Designing a minibinder against a PilZ domain

The target was a PilZ domain-containing protein from a Gammaproteobacteria bacterium.

Target sequence: MQMSATENSTQEMRGHSRVEVSEVIRVINRQTGMELGRLVNISDEGFMLLGSQPVSEDNILQLSLEFESGENNTSPIQIGVESLWCHSSNDQTQYWSGFYIIDISDEDLERVRHLTG

Starting binder sequence: MILSAREVVEIVLRRLGRRDPETARLLRARAERVLREVPDLELEVEIEEEDGEPVVVEVELVEGSAIFPSEEVRRDARRFVRALRRQARLLQ

In silico complex, binder last:
């Protein structure tokens, strides 16, 4: 249902728009093991996450996207990013963070696209 | 001093590549995307010597050093310069 454009332009359409994420996908810093939050949306160029702790801007980070589905063969997706911004909720219990995607394999990008349509 | 962004990136990458090769790979990829759009980008840097090697200790964008094809590219270049500066500072 989430094949927006529906034509053969899936790659280009996915590169221009962010897709809402229906499955819980945890975002983990691979170097520290810290969970930054859960994935909110993603496109070819960037994504947002929602977490309980602030994320510093202007960092190059090595992240892992980890699925909470019950399938045992769902390996984590490795992604290299740059942190761009972080905004807190009014009560400072939630933090929205945006990232620029520097590197993700074509295979892993397609895996993410299948999860979000 | 003023150097091309490519020269500055290579100085930073030489040191970063020994300490954190994956982050160095990511920084190189980020730099290449910016420099494809703005190949003439120049940066003002402060460089010190440590053990016979140059070490970048400060990085700033040189105002007016390049022609940006759009405001989006200019903003992206500024973000990249901030990320490069942060990496240089972490290496100190």
């Amino acid at each position: 249902m989430q094949m927006s454009a529906t034509e053969n332009s899936t790659q280009e359409m996915r590169g221009h728009s962010r897709v809402e994420v229906s499955e819980v996908i945890r975002v983990i810093n691979r170097q520290t093991g810290m969970e930054l939050g859960r994935l909110v949306n993603i496109s070819d160029e960037g994504f947002m996450l929602l977490g309980s702790q602030p994320v510093s801007e202007d960092n190059i980070l090595q992240l892992s996207l980890e699925f909470e589905s019950g399938e045992n063969n769902t390996s984590p997706i490795q992604i290299g990013v740059e942190s761009l911004w972080c905004h807190s909720s009014n009560d400072q219990t939630q933090y929205w963070s945006g990232f620029y995607i520097i590197d993700i394999s074509d295979e892993d990008l397609e895996r993410v696209r299948h999860l979000t349509g | 001093m003023i150097l091309s962004a490519r020269e500055v990136v290579e100085i930073v990458l030489r040191r970063l590549g020994r300490r954190d090769p994956e982050t160095a790979r990511l920084l190189r990829a980020r730099a290449e995307r910016v420099l494809r759009e703005v190949p003439d980008l120049e940066l003002e840097v402060e460089i010190e010597e440590e053990d016979g090697e140059p070490v970048v200790v400060e990085v700033e964008l040189v105002e007016g050093s390049a022609i940006f094809p759009s405001e989006e590219v200019r903003r992206d270049a500024r973000r990249f310069v901030r990320a490069l500066r942060r990496q240089a500072r972490l290496l100190q």

All structures and changes in binding described here were computed, and none was confirmed by measurement.

After the first mutation, T23W, the predicted affinity for the target was far lower. In the binder's second helix, T23 had rested against the target's I60 and hydrogen-bonded to its Q62. With tryptophan, the binder could no longer be placed reliably. The large ring probably did not fit a space suited to a small polar side chain.

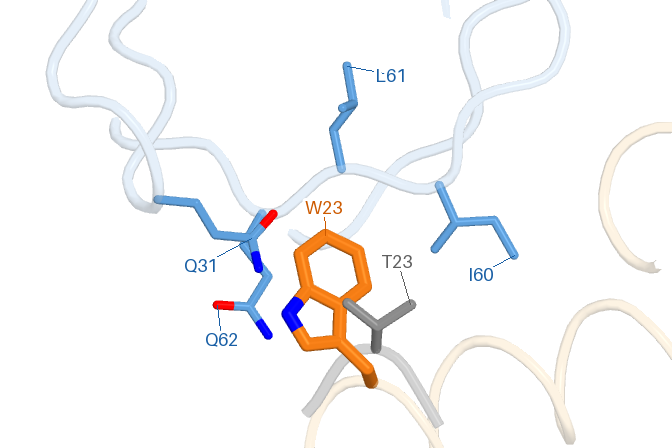
T23W near the target's Q31, I60, L61 and Q62, with the old side chain gray, the new one orange and target residues blue. Here and below, any dashes link polar atoms that lie close in one sampled model; some don't hold up in repeat predictions, and the text doesn't count them.

The next step evaluated R30Q, which was predicted to bind much more weakly than the starting design. Binder R30, also in the second helix, had formed a salt bridge with the target's E82 while lying against its Y100 and I102. Glutamine is shorter and neutral, which may explain why no trustworthy pose emerged.

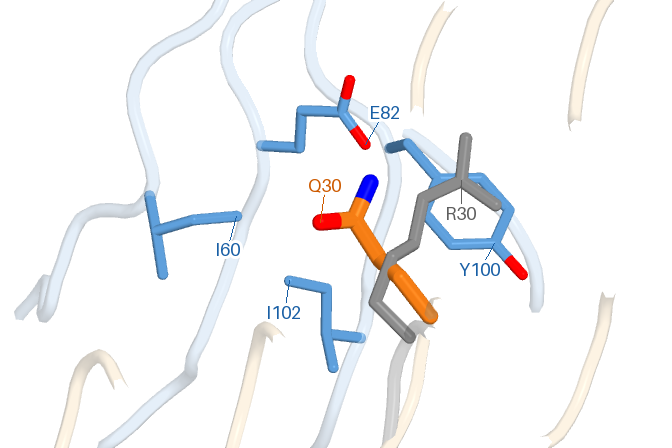
R30Q, overlaid on the earlier pose, with the target's I60, E82, Y100 and I102.

The thing to know about A83R is that it greatly weakened the modelled interaction. A83, in the binder's third helix, had only grazed the target's D58, I60 and E82. Those acids might seem to invite arginine, but the variant had no dependable pose. Perhaps a long, charged side chain could not settle beside the hydrophobic I60.

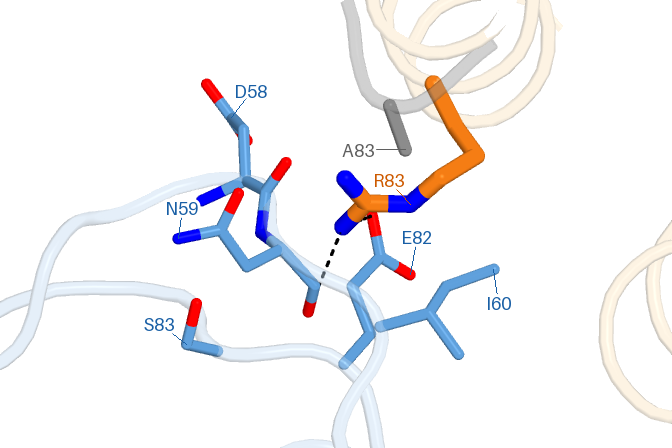
A83R beside the target's D58, N59, I60, E82 and S83.

For L26A, predicted binding was far lower. L26, in the binder's second helix, had nestled against the target's I60, G80 and I102. A glycine has no side chain, so it leaves room for a partner's leucine. Alanine presumably left that room empty, and the binder's position became uncertain.

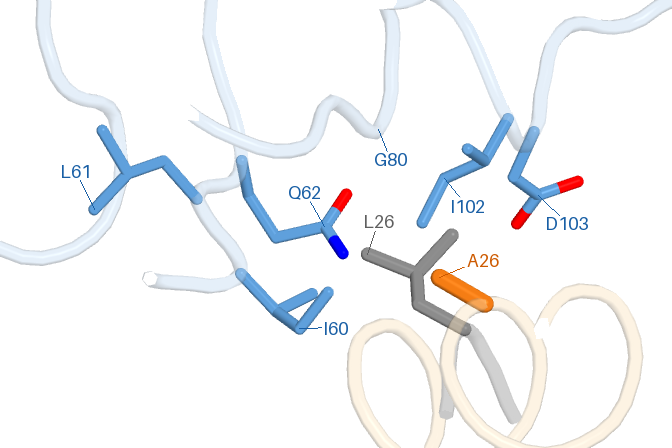
L26A with the target's I60, L61, Q62, G80, I102 and D103.

According to the structural model, E22S decreased binding. E22, early in the binder's second helix, had leaned on the target's Q62 and sat near its like-charged D103. Serine removed that charge but hardly reached Q62, and binder R79 lost contact with the target's L84. The lost packing apparently outweighed any relief from repulsion.

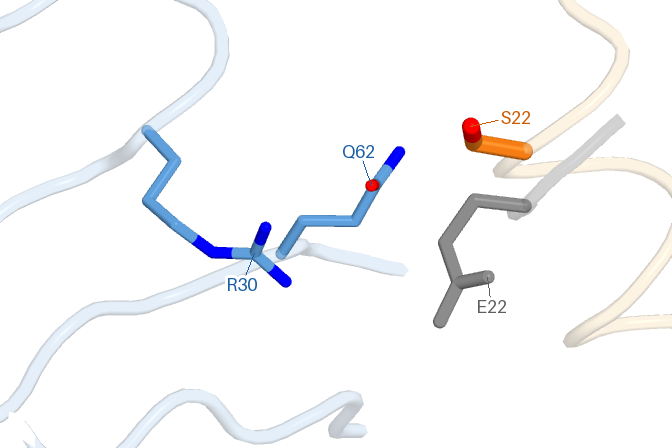
E22S near the target's R30 and Q62.

The binder with E22K was also predicted to underperform the starting design. Lysine kept the contact with the target's Q62 but brought its positive charge near the target's own R30. Meanwhile, the binder's R30 came away from the target's Y100. Reversing the charge seemed to exchange one repulsion for another, and glutamate stayed.

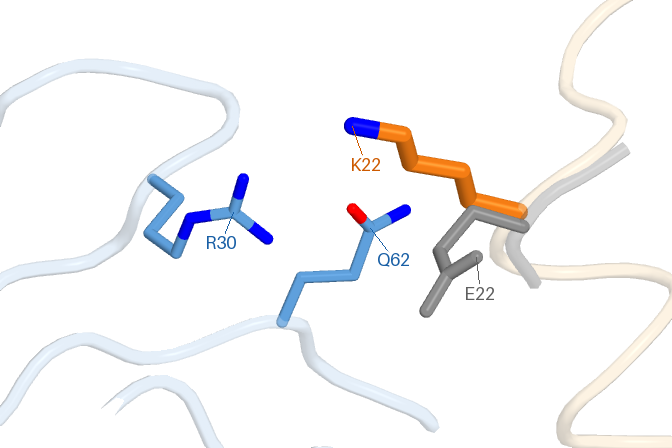
E22K near the target's R30 and Q62.

After A83L, the predicted affinity was far higher, and this became the working design. Where alanine had scarcely reached, leucine packed against the target's D58, N59, I60 and E82. Binder L27 also met the target's I60, and binder Q87 replaced R86 in hydrogen-bonding to the target's N59. Leucine likely filled a gap without the cost of burying a charge, as arginine might have had to.

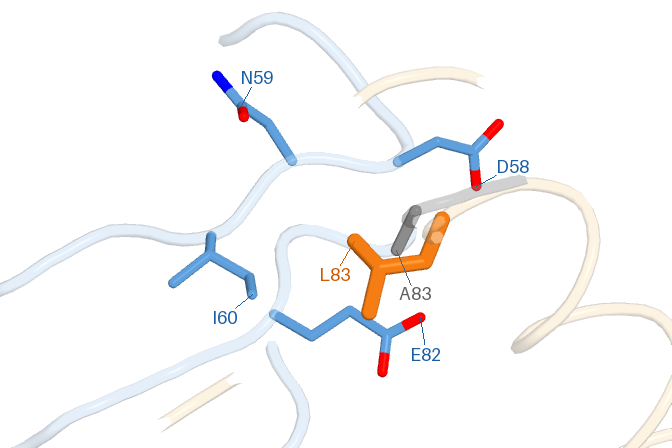
A83L among the target's D58, N59, I60 and E82.

The following step evaluated A29K+S70T+L83A, which was expected to bind about as strongly as the working design. In the binder's second helix, A29 had just brushed the target's I102, whereas lysine lay against I102 and D103 and formed a salt bridge with the latter. Binder position 70, in a loop, had no lasting target contact either way. Alanine at 83 kept only its packing against the target's E82. A gain and a loss may have cancelled, and the combination was not kept.

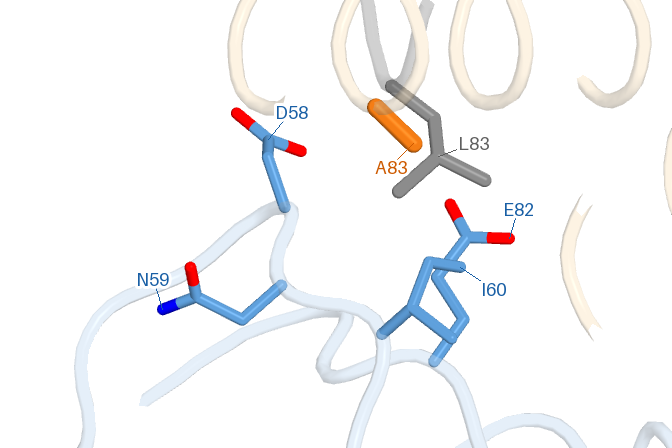
L83A with the target's D58, N59, I60 and E82.

The thing to know about A29K alone is that it strengthened the predicted interaction. The lysine again reached the target's I102 and paired with its D103, this time with binder L83 in place. Lysine plausibly suited the site by offering a carbon chain to the isoleucine and a charged tip to the aspartate. This supported the idea of cancellation in the previous step, and A29K joined A83L in the working design.

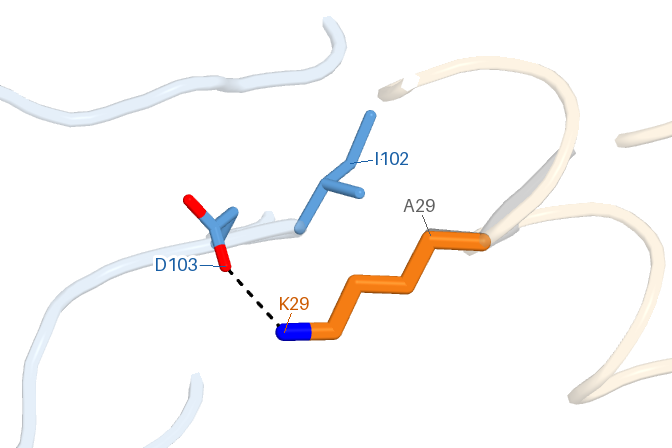
A29K beside the target's I102 and D103.

For R30Y, computed binding was far lower. Tyrosine still lay against the target's Y100 and I102, and it touched E82, but a hydrogen bond replaced that salt bridge. Binder R33 gained hydrogen bonds to the target's backbone, while binder R82 lost its packing on the target's D58 and binder R86 its bond to the backbone of E57. Together with R30Q, this suggested that position 30 needed its positive charge as well as bulk.

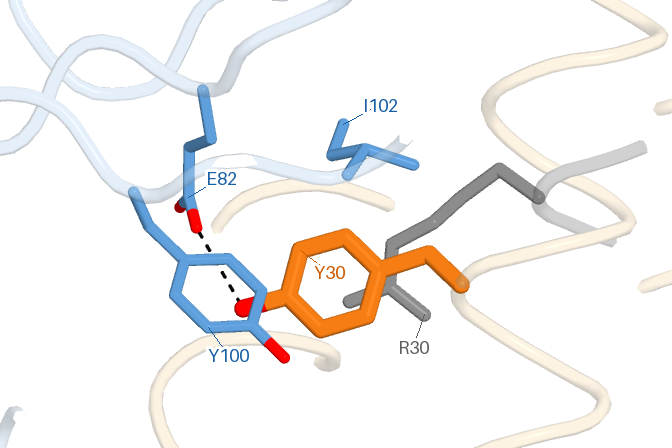
R30Y with the target's E82, Y100 and I102.

According to the structural model, L26H+R30E+L90H sharply decreased binding, leaving no credible pose. Histidine put a polar ring where binder L26 had met the target's I60, G80, I102 and D103. Glutamate put an acid where binder R30 had paired with the target's E82. L90, in the binder's third helix, had only skimmed the target's N59. The first two mutations were the likelier causes, but the effects could not be separated.

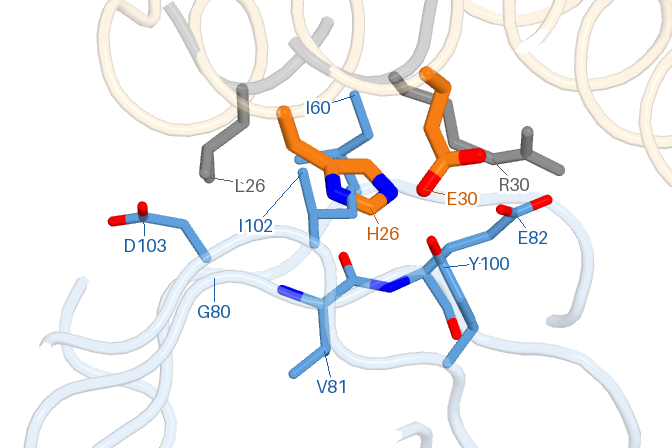
L26H and R30E, overlaid on the earlier pose, with the target's I60, G80, V81, E82, Y100, I102 and D103.

The binder with R89Q roughly matched the working design in predicted affinity. Neither side chain at this position in the binder's third helix made a lasting contact with the target, so the charge there seemed to matter little. The mutation was not carried forward.

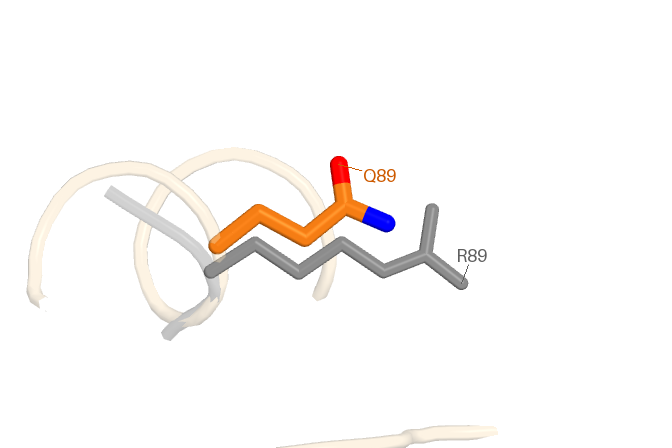
R89Q, with no target residue close enough to be drawn.

After V59G, the predicted affinity was about the same. Position 59, in the binder's third strand, had no persistent target contact before or after. Glycine generally makes a strand less stable, but no such cost showed in the computed binding. Valine was retained.

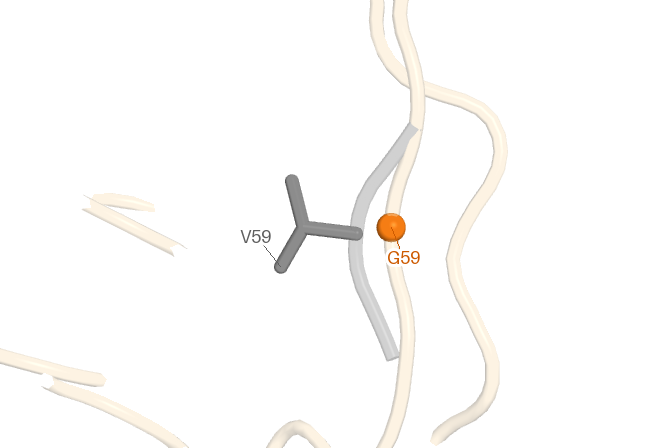
V59G, with the old binder overlaid on the new pose and no target residue near enough to be drawn.

Another step evaluated T23I+L27E+L83E, which was predicted to bind much more weakly and could not be positioned with confidence. All the replaced binder residues had touched the target's I60. Isoleucine could not reproduce T23's hydrogen bond to the target's Q62, and the glutamates brought negative charge to a hydrophobic patch flanked by the target's D58 and E82. Any of these changes could have contributed.

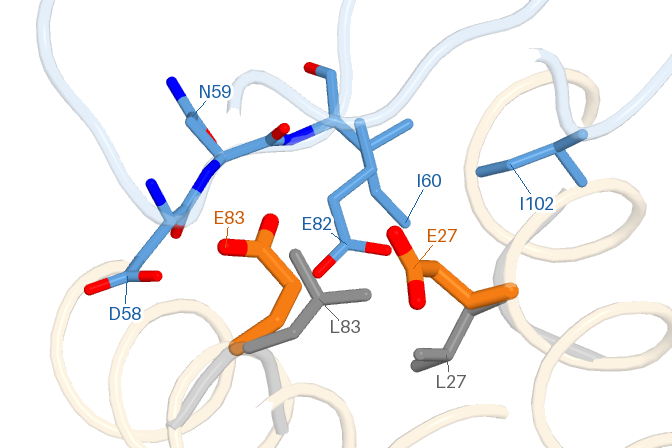
L83E and L27E, overlaid on the earlier pose, with the target's D58, N59, I60, E82 and I102.

The thing to know about L83Q is that it greatly weakened the modelled interaction. Glutamine still touched the target's N59 and I60 and added a hydrogen bond to the backbone of D58, but it lost leucine's contact with E82. Nearby contacts rearranged, with binder R79 gaining a salt bridge to the target's D58 and binder R82 losing its packing there. The new polar bonds apparently could not replace a snug hydrophobic side chain.

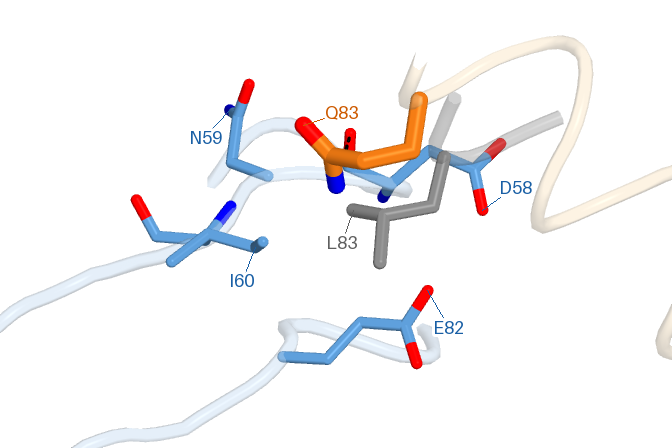
L83Q among the target's D58, N59, I60 and E82.

For V57T, predicted binding was essentially steady. Threonine has much the same branched shape as valine, and neither engaged the target from this position in the binder's third strand. The working design stayed as it was.

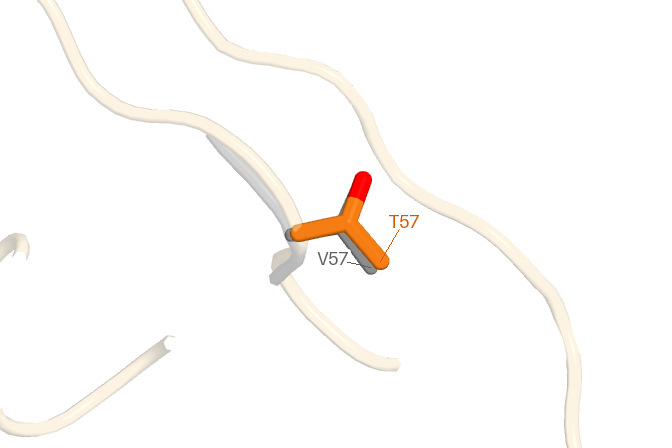
V57T, with no target residue within drawing range.

According to the structural model, L90W left binding largely unaffected. Binder L90 had been only lightly in touch with the target's N59, and the bigger tryptophan found no stable contact at all. Binder R30 lost its packing against the target's I102, with no evident penalty. Extra bulk at this edge seemed to offer nothing, and leucine remained.

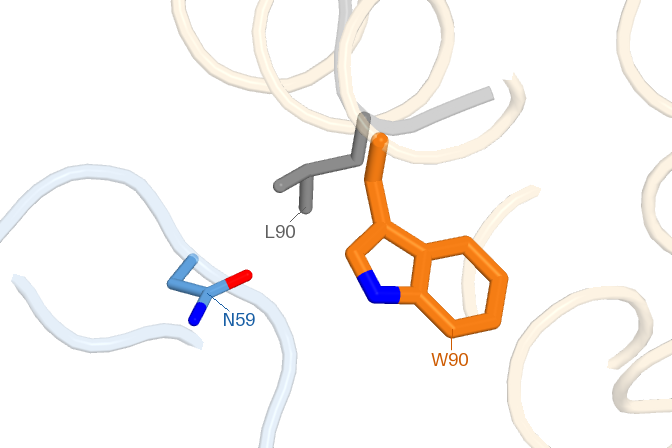
L90W near the target's N59.

The binder with V8A+E37P+R86N was predicted to outbind the working design, and it took its place. Binder positions 8, in the first helix, and 37, in a loop, made no sustained target contact. In the third helix, R86 had lain against the target's N59 and hydrogen-bonded to the backbone of E57, whereas the shorter asparagine bonded to the backbone of D58. Binder R33 lost its packing on the target's Y100, and binder Q87 its bond to the target's N59. These contacts did not explain the gain, and no single mutation could be credited.

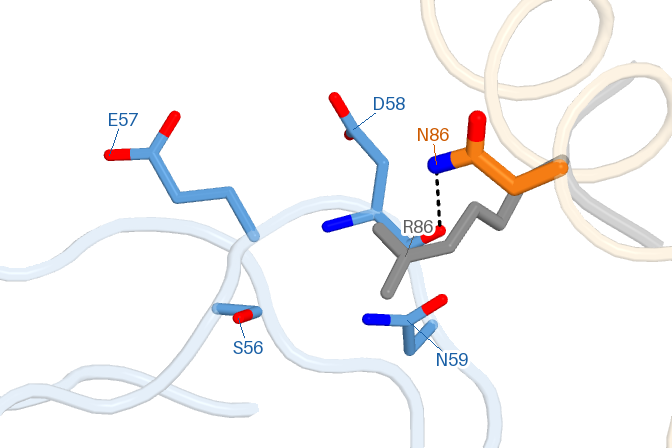
R86N beside the target's S56, E57, D58 and N59.

That design, carrying V8A+A29K+E37P+A83L+R86N, was the best overall. It had a confidently modelled interface and was predicted to bind far better than the starting design.

Final binder sequence: MILSAREAVEIVLRRLGRRDPETARLLRKRAERVLRPVPDLELEVEIEEEDGEPVVVEVELVEGSAIFPSEEVRRDARRFVRLLRNQARLLQ

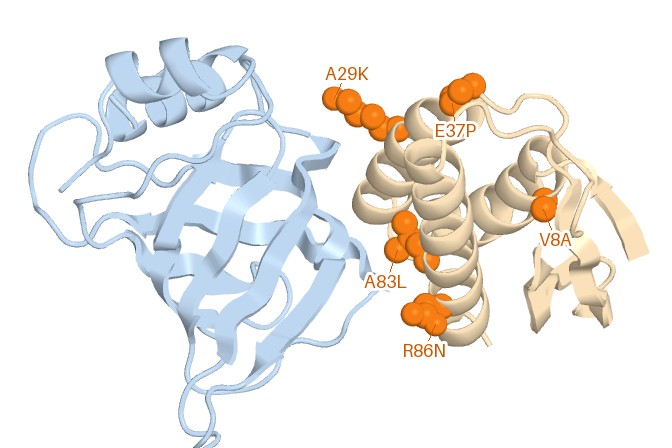
The whole final complex, with the target pale blue, the binder pale orange and the side chains that differ from the start as orange spheres.

So what did this target want? The predictions favored a hydrophobic center, with the binder's second and third helices covering the target's strand residues around I60, G80 and I102. Leucine at binder positions 26 and 83 carried that center, with L27 alongside. At 83, leucine did much better than alanine, arginine or glutamine. Position 23 favored threonine, small and able to hydrogen-bond to the target's Q62, over tryptophan.

Around that center, the predictions favored long, positive side chains facing the target's acids, above all binder R30 against E82 and K29 against D103. Binder R25 and R82 also paired with the target's D103 and D58, though neither was mutated. Charge alone was an incomplete guide, since glutamate at binder position 22 did better than serine or lysine. Asparagine at 86 was favored only as part of a combination, and the single mutations at 57, 59, 89 and 90 made little difference.

The changes to avoid, by these predictions, were shrinking the binder's L26, crowding position 23, removing the positive charge at 30, and putting a polar or charged side chain at 83.